The target is a DUF5655 domain-containing protein from Planctomycetota, and the sequence used here may be just one domain of it.

Target sequence: MSVSLLDRWANWIGDRSLEQAIQAELRRGGFAVHASKIIRPRLVAIERPGWVQVHRFEVETLDSERHAVRLFGAVRDDGRSERPRVVLTHDRNERDSQLDAWCEGLIRRD

Its site combines a hydrophobic helical face and an exposed loop tryptophan with a border of charged and polar residues. The binder is a helical miniprotein of 80 residues.

Starting binder: GTEVLRRWLRRKDPADRDELDRFIRDALRRYEADPGASPDDILALKLALRMVRMLKREPPDPEEIRFADEFVRYLIGILQ

Predicted starting complex, target first:
């Protein structure tokens, strides 16, 4: 099966934008971006393929004291002029609550 | 029309990014106001705006430049 040309560009732009937003949030939190590994990324909800997406993920990284930590994350890219919105937290329930709020009105893919 | 896009293809100049952003935003506004405009063309313009803003945040690597070149050539075809 082939992917349309627009879908290819949408996927590239979306993935890059999500990566940039996650890295910015890690920096803001004082985590080691270069040592961070995104784990089990999953597309959770979508509207119009390739331009509104919500993903769930986790991050293995180092905190400011160089201790290994695992964070629960979610990211929403809605195709607006602003950067994607990101939550990173030690609390899985907090992540899941924000994820559910972001998915309201979208087509769930999980 | 498409001189802003053609100039970007030749130069890849960071200083042109604001002009490109304005050009695409204006084109998107016109297409969204046109009841005959193709939904795919509107999607392409929305994606183009996201691409320009993404590239303003961090410089692209060579593979990303190739994708951007292909996309800009597609946009020229839409807007001519």
């Amino acid at each position: 099966m082939s992917v349309s040309l627009l879908d290819r560009w949408a996927n590239w732009i979306g993935d890059r934008s999500l990566e940039q937003a996650i890295q910015a949030e890690l920096r803001r939190g004082g985590f080691a971006v270069h040592a961070s590994k995104i784990i089990r990324p999953r597309l959770v909800a979508i509207e119009r393929p390739g331009w509104v997406q919500v993903h769930r993920f986790e991050v293995e990284t180092l905190d400011s004291e160089r201790h290994a930590v695992r964070l629960f994350g979610a990211v929403r890219d809605d195709g607006r002029s602003e950067r994607p919105r990101v939550v990173l937290t030690h609390d899985r329930n907090e992540r899941d609550s924000q994820l559910d709020a972001w998915c309201e009105g979208l087509i769930r893919r999980d | 029309g498409t001189e802003v896009l053609r100039r970007w293809l030749r130069r890849k100049d960071p200083a042109d990014r604001d002009e490109l952003d304005r050009f695409i935003r204006d084109a998107l506004r016109r297409y969204e106001a046109d009841p005959g405009a193709s939904p795919d063309d509107i999607l392409a313009l929305k994606l183009a705006l996201r691409m320009v803003r993404m590239l303003k945040r961090e410089p692209p690597d060579p593979e990303e430049i190739r994708f951007a070149d292909e996309f800009v050539r597609y946009l020229i075809g839409i807007l001519q």

At the outset, binder helices 3 and 4 cover the target's W9, W12, I13 and W51, while the loop between them reaches target R16 and Q20. Every structure and effect described here comes from comparing computed predictions, with nothing measured. Each candidate is judged against the reference, meaning the best design so far.

Q: What happens with E58Y, in the loop between binder helices 3 and 4?

A: Predicted binding is weaker. E58 forms a salt bridge with target R16 and rests against Q20. Tyrosine gives up that charge pairing, which may matter, but the candidate cannot be placed reliably on the target, so its contacts are unknown.

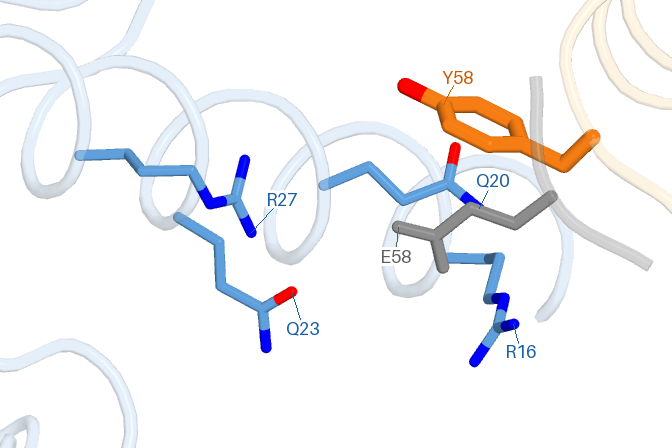
E58Y beside target R16, Q20, Q23 and R27, with the old side chain gray, the new one orange and target residues blue. Dashes in these pictures mark polar contacts in a single prediction; the text goes by what most predictions agree on, which may be fewer bonds.

Q: How does L47F, in binder helix 3, fare?

A: It is expected to reduce affinity. L47 sits against target A10 and W51, and no dependable arrangement emerges with phenylalanine. Both residues are hydrophobic, so the larger, rigid ring may simply be a poorer shape for this space.

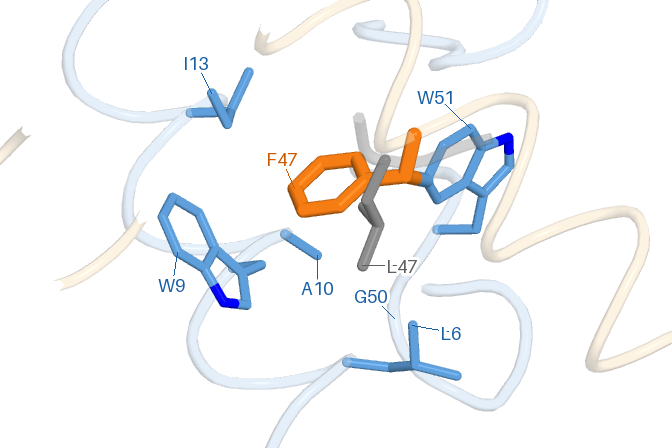
L47F with target A10, I13 and W51.

Q: What about L47V at the same position, together with F71M in helix 4?

A: Computed binding goes down, and the starting design remains the reference. There, L47 touches target A10 and W51, and F71 touches target W9 and I13; the candidate's placement is uncertain. Leucine may fit better than either a larger or a smaller residue, although losing the F71 ring could also explain this result.

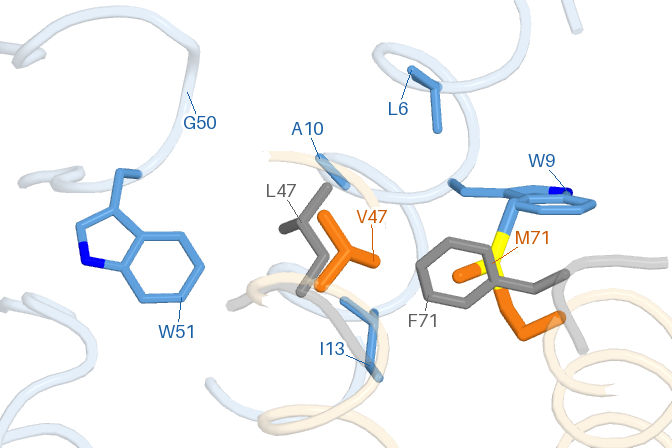
L47V and F71M with target W9, A10, I13 and W51.

Q: Suppose helix 3 takes a positive charge, through L43R?

A: Predicted binding is stronger, and this candidate becomes the reference. Leucine lay against target W51, whereas arginine lies along target L6 and forms a salt bridge with D7. Its long stem and charged tip plausibly suit this boundary between nonpolar and acidic surface. Elsewhere, binder L49 picks up target W51, and binder R53 and E64 gain hydrogen bonds to the target's G79 backbone and W12, respectively.

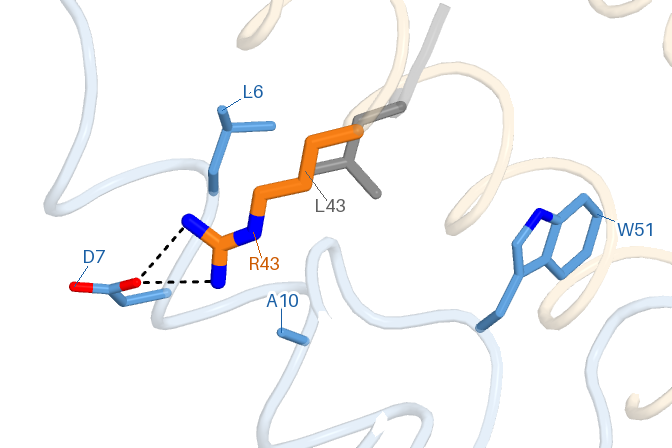
L43R with target L6, D7, A10 and W51.

Q: What follows from pairing R53M in helix 3 with E70L in helix 4?

A: The pair is predicted to be beneficial, and both mutations are carried forward. R53 hydrogen-bonded to the backbone of target G79, R80 and S81; methionine instead nestles against R80, S81 and E82. Binder R25 and L49 also gain contacts with target R80, though others go, including the bridge from binder E58 to target R16. Position 70 only grazes target W9 in either form, so position 53 seems the likelier cause, but this candidate cannot separate them.

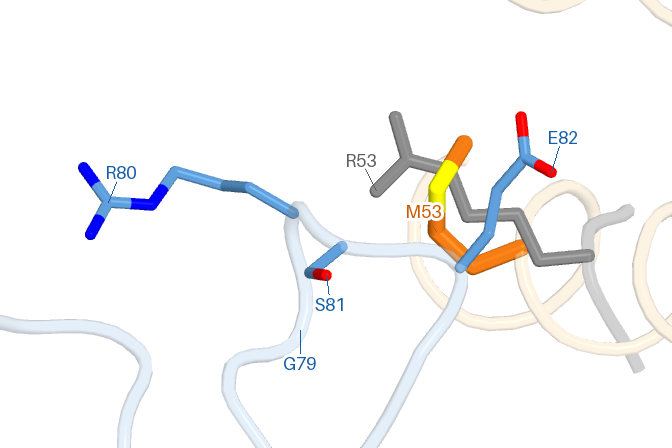
R53M with target G79, R80, S81 and E82.

Q: What does F67I do in helix 4?

A: Computed binding drops sharply. F67 spans target W9, W12 and I13, while isoleucine reaches only W12. Binder R25 and L28 also lose their contacts with target R80 and W51. A broad aromatic ring appears to cover this patch in a way that a compact, branched side chain cannot.

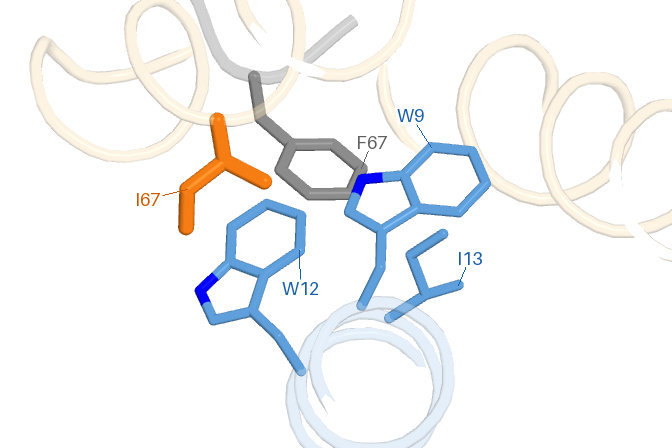
F67I with target W9, W12 and I13.

Q: And D61N, in the binder loop?

A: This mutation is predicted to be deleterious. D61 makes a salt bridge with target R16, whereas asparagine holds no lasting contact. Since the two side chains are nearly the same size, the missing charge is the probable cause. The bridge between binder R57 and target D77 disappears too.

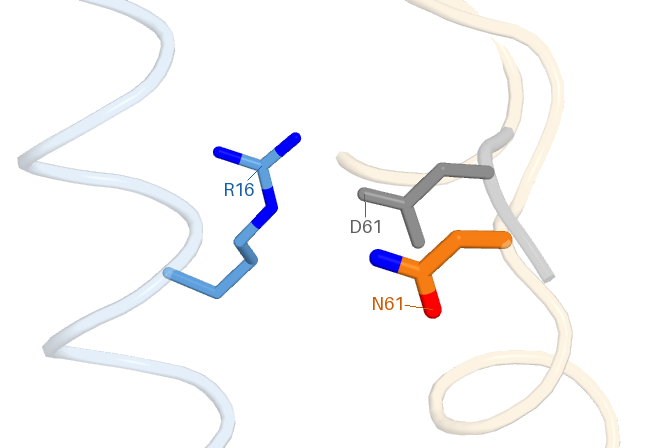
D61N with target R16.

Q: Returning to helix 3, what comes of R43Y?

A: Predicted binding is far weaker. R43 lies against target L6 and D7 and pairs with the charge of D7. With tyrosine, the complex is too uncertain to read. Arginine has now outperformed both leucine and tyrosine, which suggests that positive charge matters more here than hydrophobic bulk.

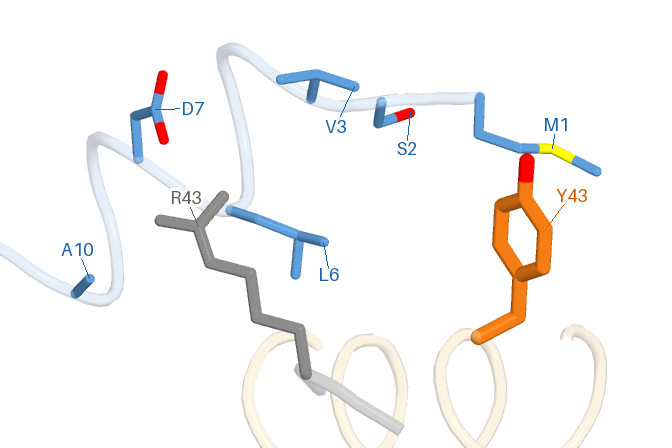
R43Y, laid onto the reference pose, with target L6, D7 and A10.

Q: How do K46Y in helix 3 and R57M in the loop behave together?

A: They are expected to reduce affinity greatly. K46 leans on target W51, and R57 ties together target S17, D77 and the E82 backbone through hydrogen bonds and a salt bridge. Methionine could not reproduce that network, but with two mutations and no trustworthy placement, neither can be singled out.

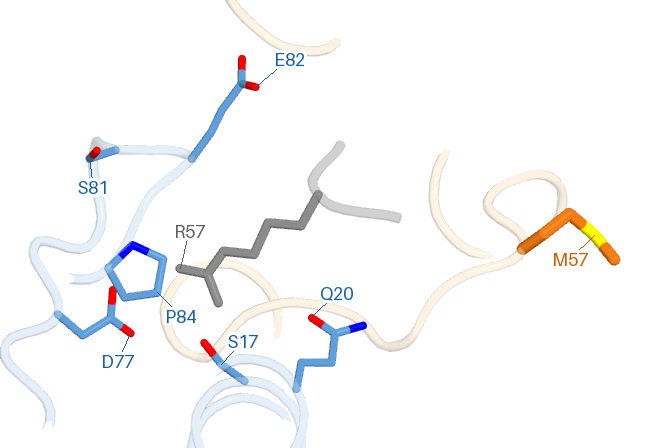
R57M, laid onto the reference pose, with target S17, D77, E82 and P84.

Q: What if D40L puts a hydrophobic residue early in helix 3?

A: Computed binding falls steeply. D40 touches target L6, which might seem a natural partner for leucine, yet the candidate finds no convincing position on the target. The contacts do not explain this result.

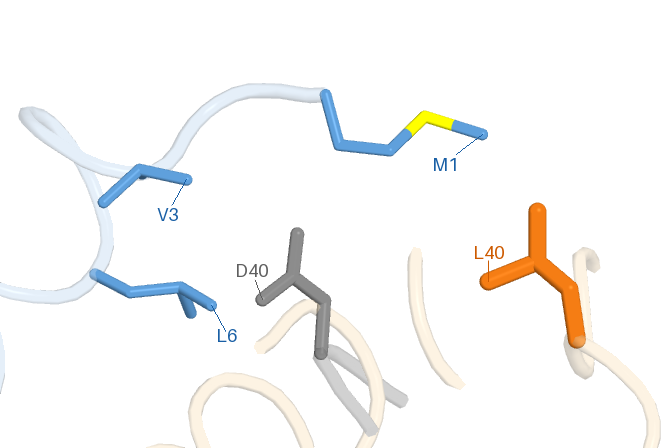
D40L, laid onto the reference pose, with target M1, V3 and L6.

Q: What is the effect of E58I in the loop with L70A in helix 4?

A: The combination is predicted to be strongly deleterious. In the reference, E58 forms a salt bridge with target R27, and L70 only skims target W9. The new contacts cannot be assigned. Losing the bridge is a reasonable guess, consistent with E58Y, but L70A may contribute.

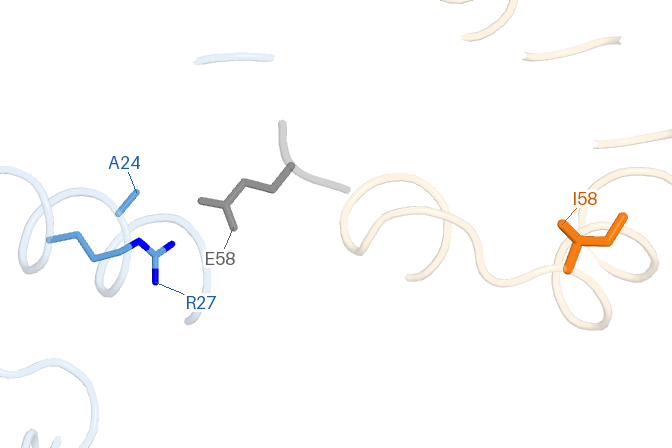
E58I, laid onto the reference pose, with target A24 and R27.

Q: Suppose M53R restores the original arginine in helix 3, alongside F71L in helix 4?

A: Predicted binding is much weaker. Arginine hydrogen-bonds to the target's R80 backbone and touches R80 and E82, but lacks methionine's contact with S81. Binder R25, L49 and K56 lose contacts with the same target loop. L71 still meets target W9, as F71 did. A looser hold on the loop may be responsible, though the lost ring cannot be excluded.

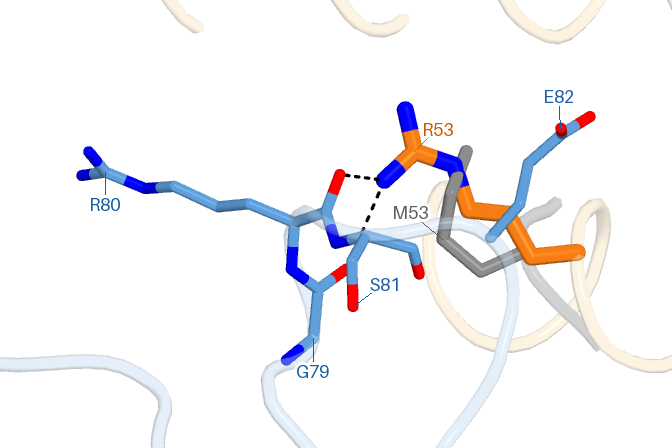
M53R with target G79, R80, S81 and E82.

Q: What happens when helix 4 takes both E64F and F67P?

A: Computed binding goes down a long way. Position 64 loses its salt bridge to target R16 and hydrogen bond to Q20, and position 67 loses target W9 and I13. Each new residue touches only target W12. The loss at 67 echoes F67I, and proline may also distort the helix, but the two effects are not separated here.

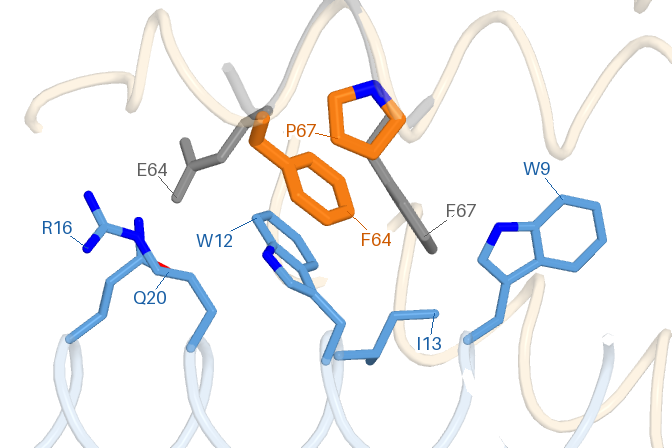
E64F and F67P with target W9, W12, I13, R16 and Q20.

Q: And E64M on its own, in the same helix?

A: It is expected to enhance affinity, and it joins the reference. Methionine keeps the contact with target W12 while giving up glutamate's polar links to R16 and Q20. Binder R50 gains target I13, and binder R57 gains hydrogen bonds to the target's Q20 and S17 backbone. A flexible nonpolar chain may suit the tryptophan better, or the gain may come from these neighbouring adjustments. Either way, this salt bridge looks dispensable.

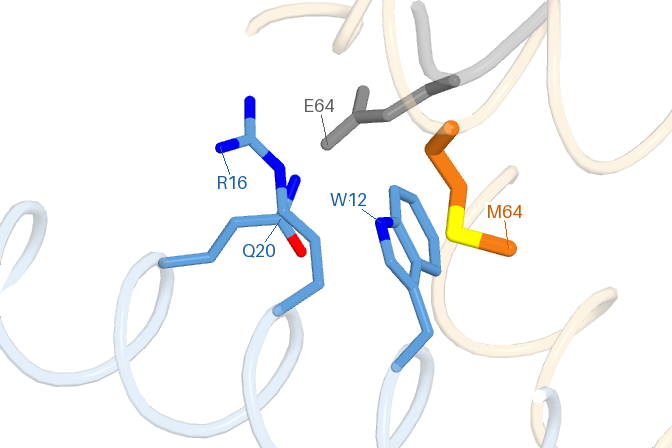
E64M with target W12, R16 and Q20.

Q: How does R25K in helix 2 fare with L49Q in helix 3?

A: Predicted binding weakens. R25 hydrogen-bonds to the backbone of target R80, while lysine makes no persistent contact. L49 touches target W51 and R80, while glutamine keeps only W51. Both mutations thus let go of target R80, and either could account for the decline.

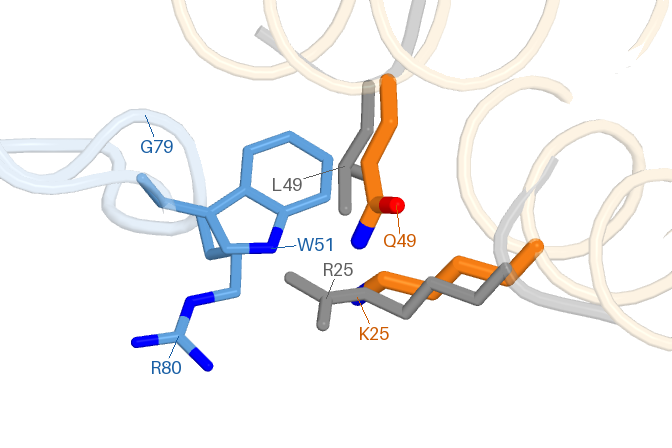
L49Q and R25K with target W51, G79 and R80.

Q: What does M53A do in helix 3?

A: It is expected to reduce affinity substantially. Methionine lies along target R80, S81 and E82, and alanine keeps none of these contacts. Binder L49 also loses target W51. This single mutation supports the idea that a long side chain at 53 helps hold the target loop.

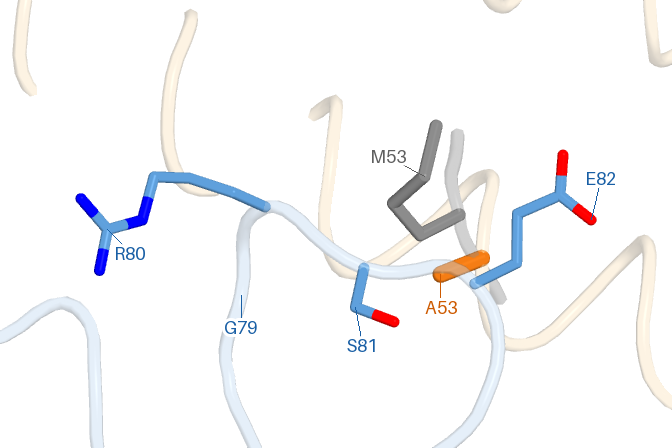
M53A with target G79, R80, S81 and E82.

Q: What about R57Y, in the binder loop?

A: Computed binding is far lower. R57 hydrogen-bonds to target S17, Q20 and the E82 backbone, and rests on P84; the tyrosine candidate has no reliable docking arrangement. Arginine's ability to donate several hydrogen bonds at once is probably hard to replace, which also fits the candidate containing R57M.

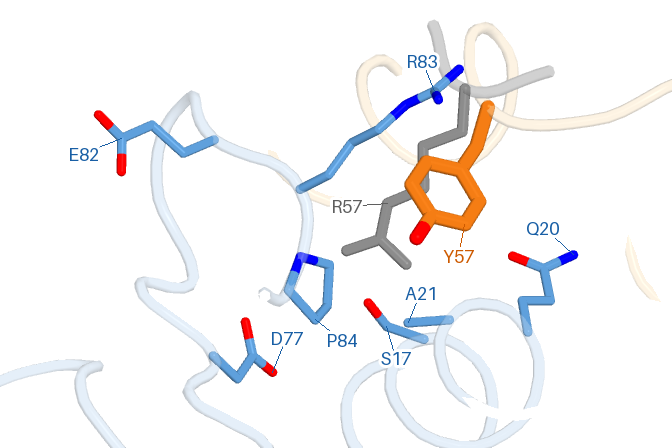
R57Y, laid onto the reference pose, with target S17, Q20, E82 and P84.

The best design overall carries L43R, R53M, E64M and E70L. Its predicted binding is far stronger than the starting design's, and its interface is modelled with confidence.

Final binder: GTEVLRRWLRRKDPADRDELDRFIRDALRRYEADPGASPDDIRALKLALRMVMMLKREPPDPEMIRFADLFVRYLIGILQ

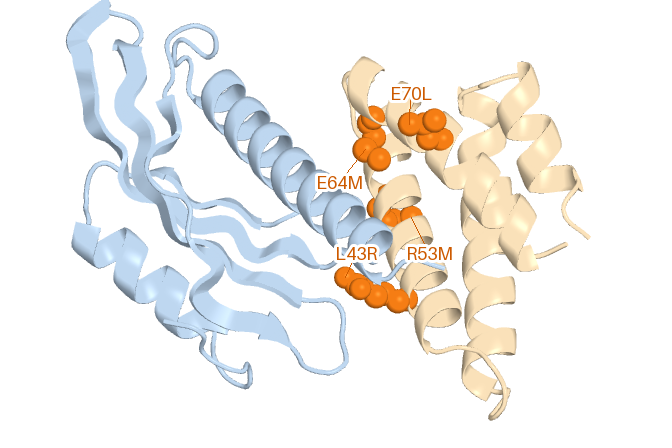
The final complex, with the target pale blue, the binder pale orange and the side chains that differ from the start as orange spheres.

For this target, the predictions favor a closely fitted hydrophobic centre on binder helices 3 and 4. That means an aromatic F67 across target W9, W12 and I13, methionine at 64 beside target W12, and leucine at 47 against target A10 and I13. The target loop from R80 to E82 is best served by a long nonpolar M53, probably helped by binder R25 and L49. The separate value of binder L70 and F71 remains unsettled.

Around that centre, the predictions favor specific polar partners: R43 for target D7, D61 for target R16, and R57 for target S17, Q20 and the E82 backbone. They also favor keeping binder D40 and E58, for less clear reasons. They argue against replacing these charged residues with neutral ones, putting a ring at 47, shortening 53 or removing the ring at 67.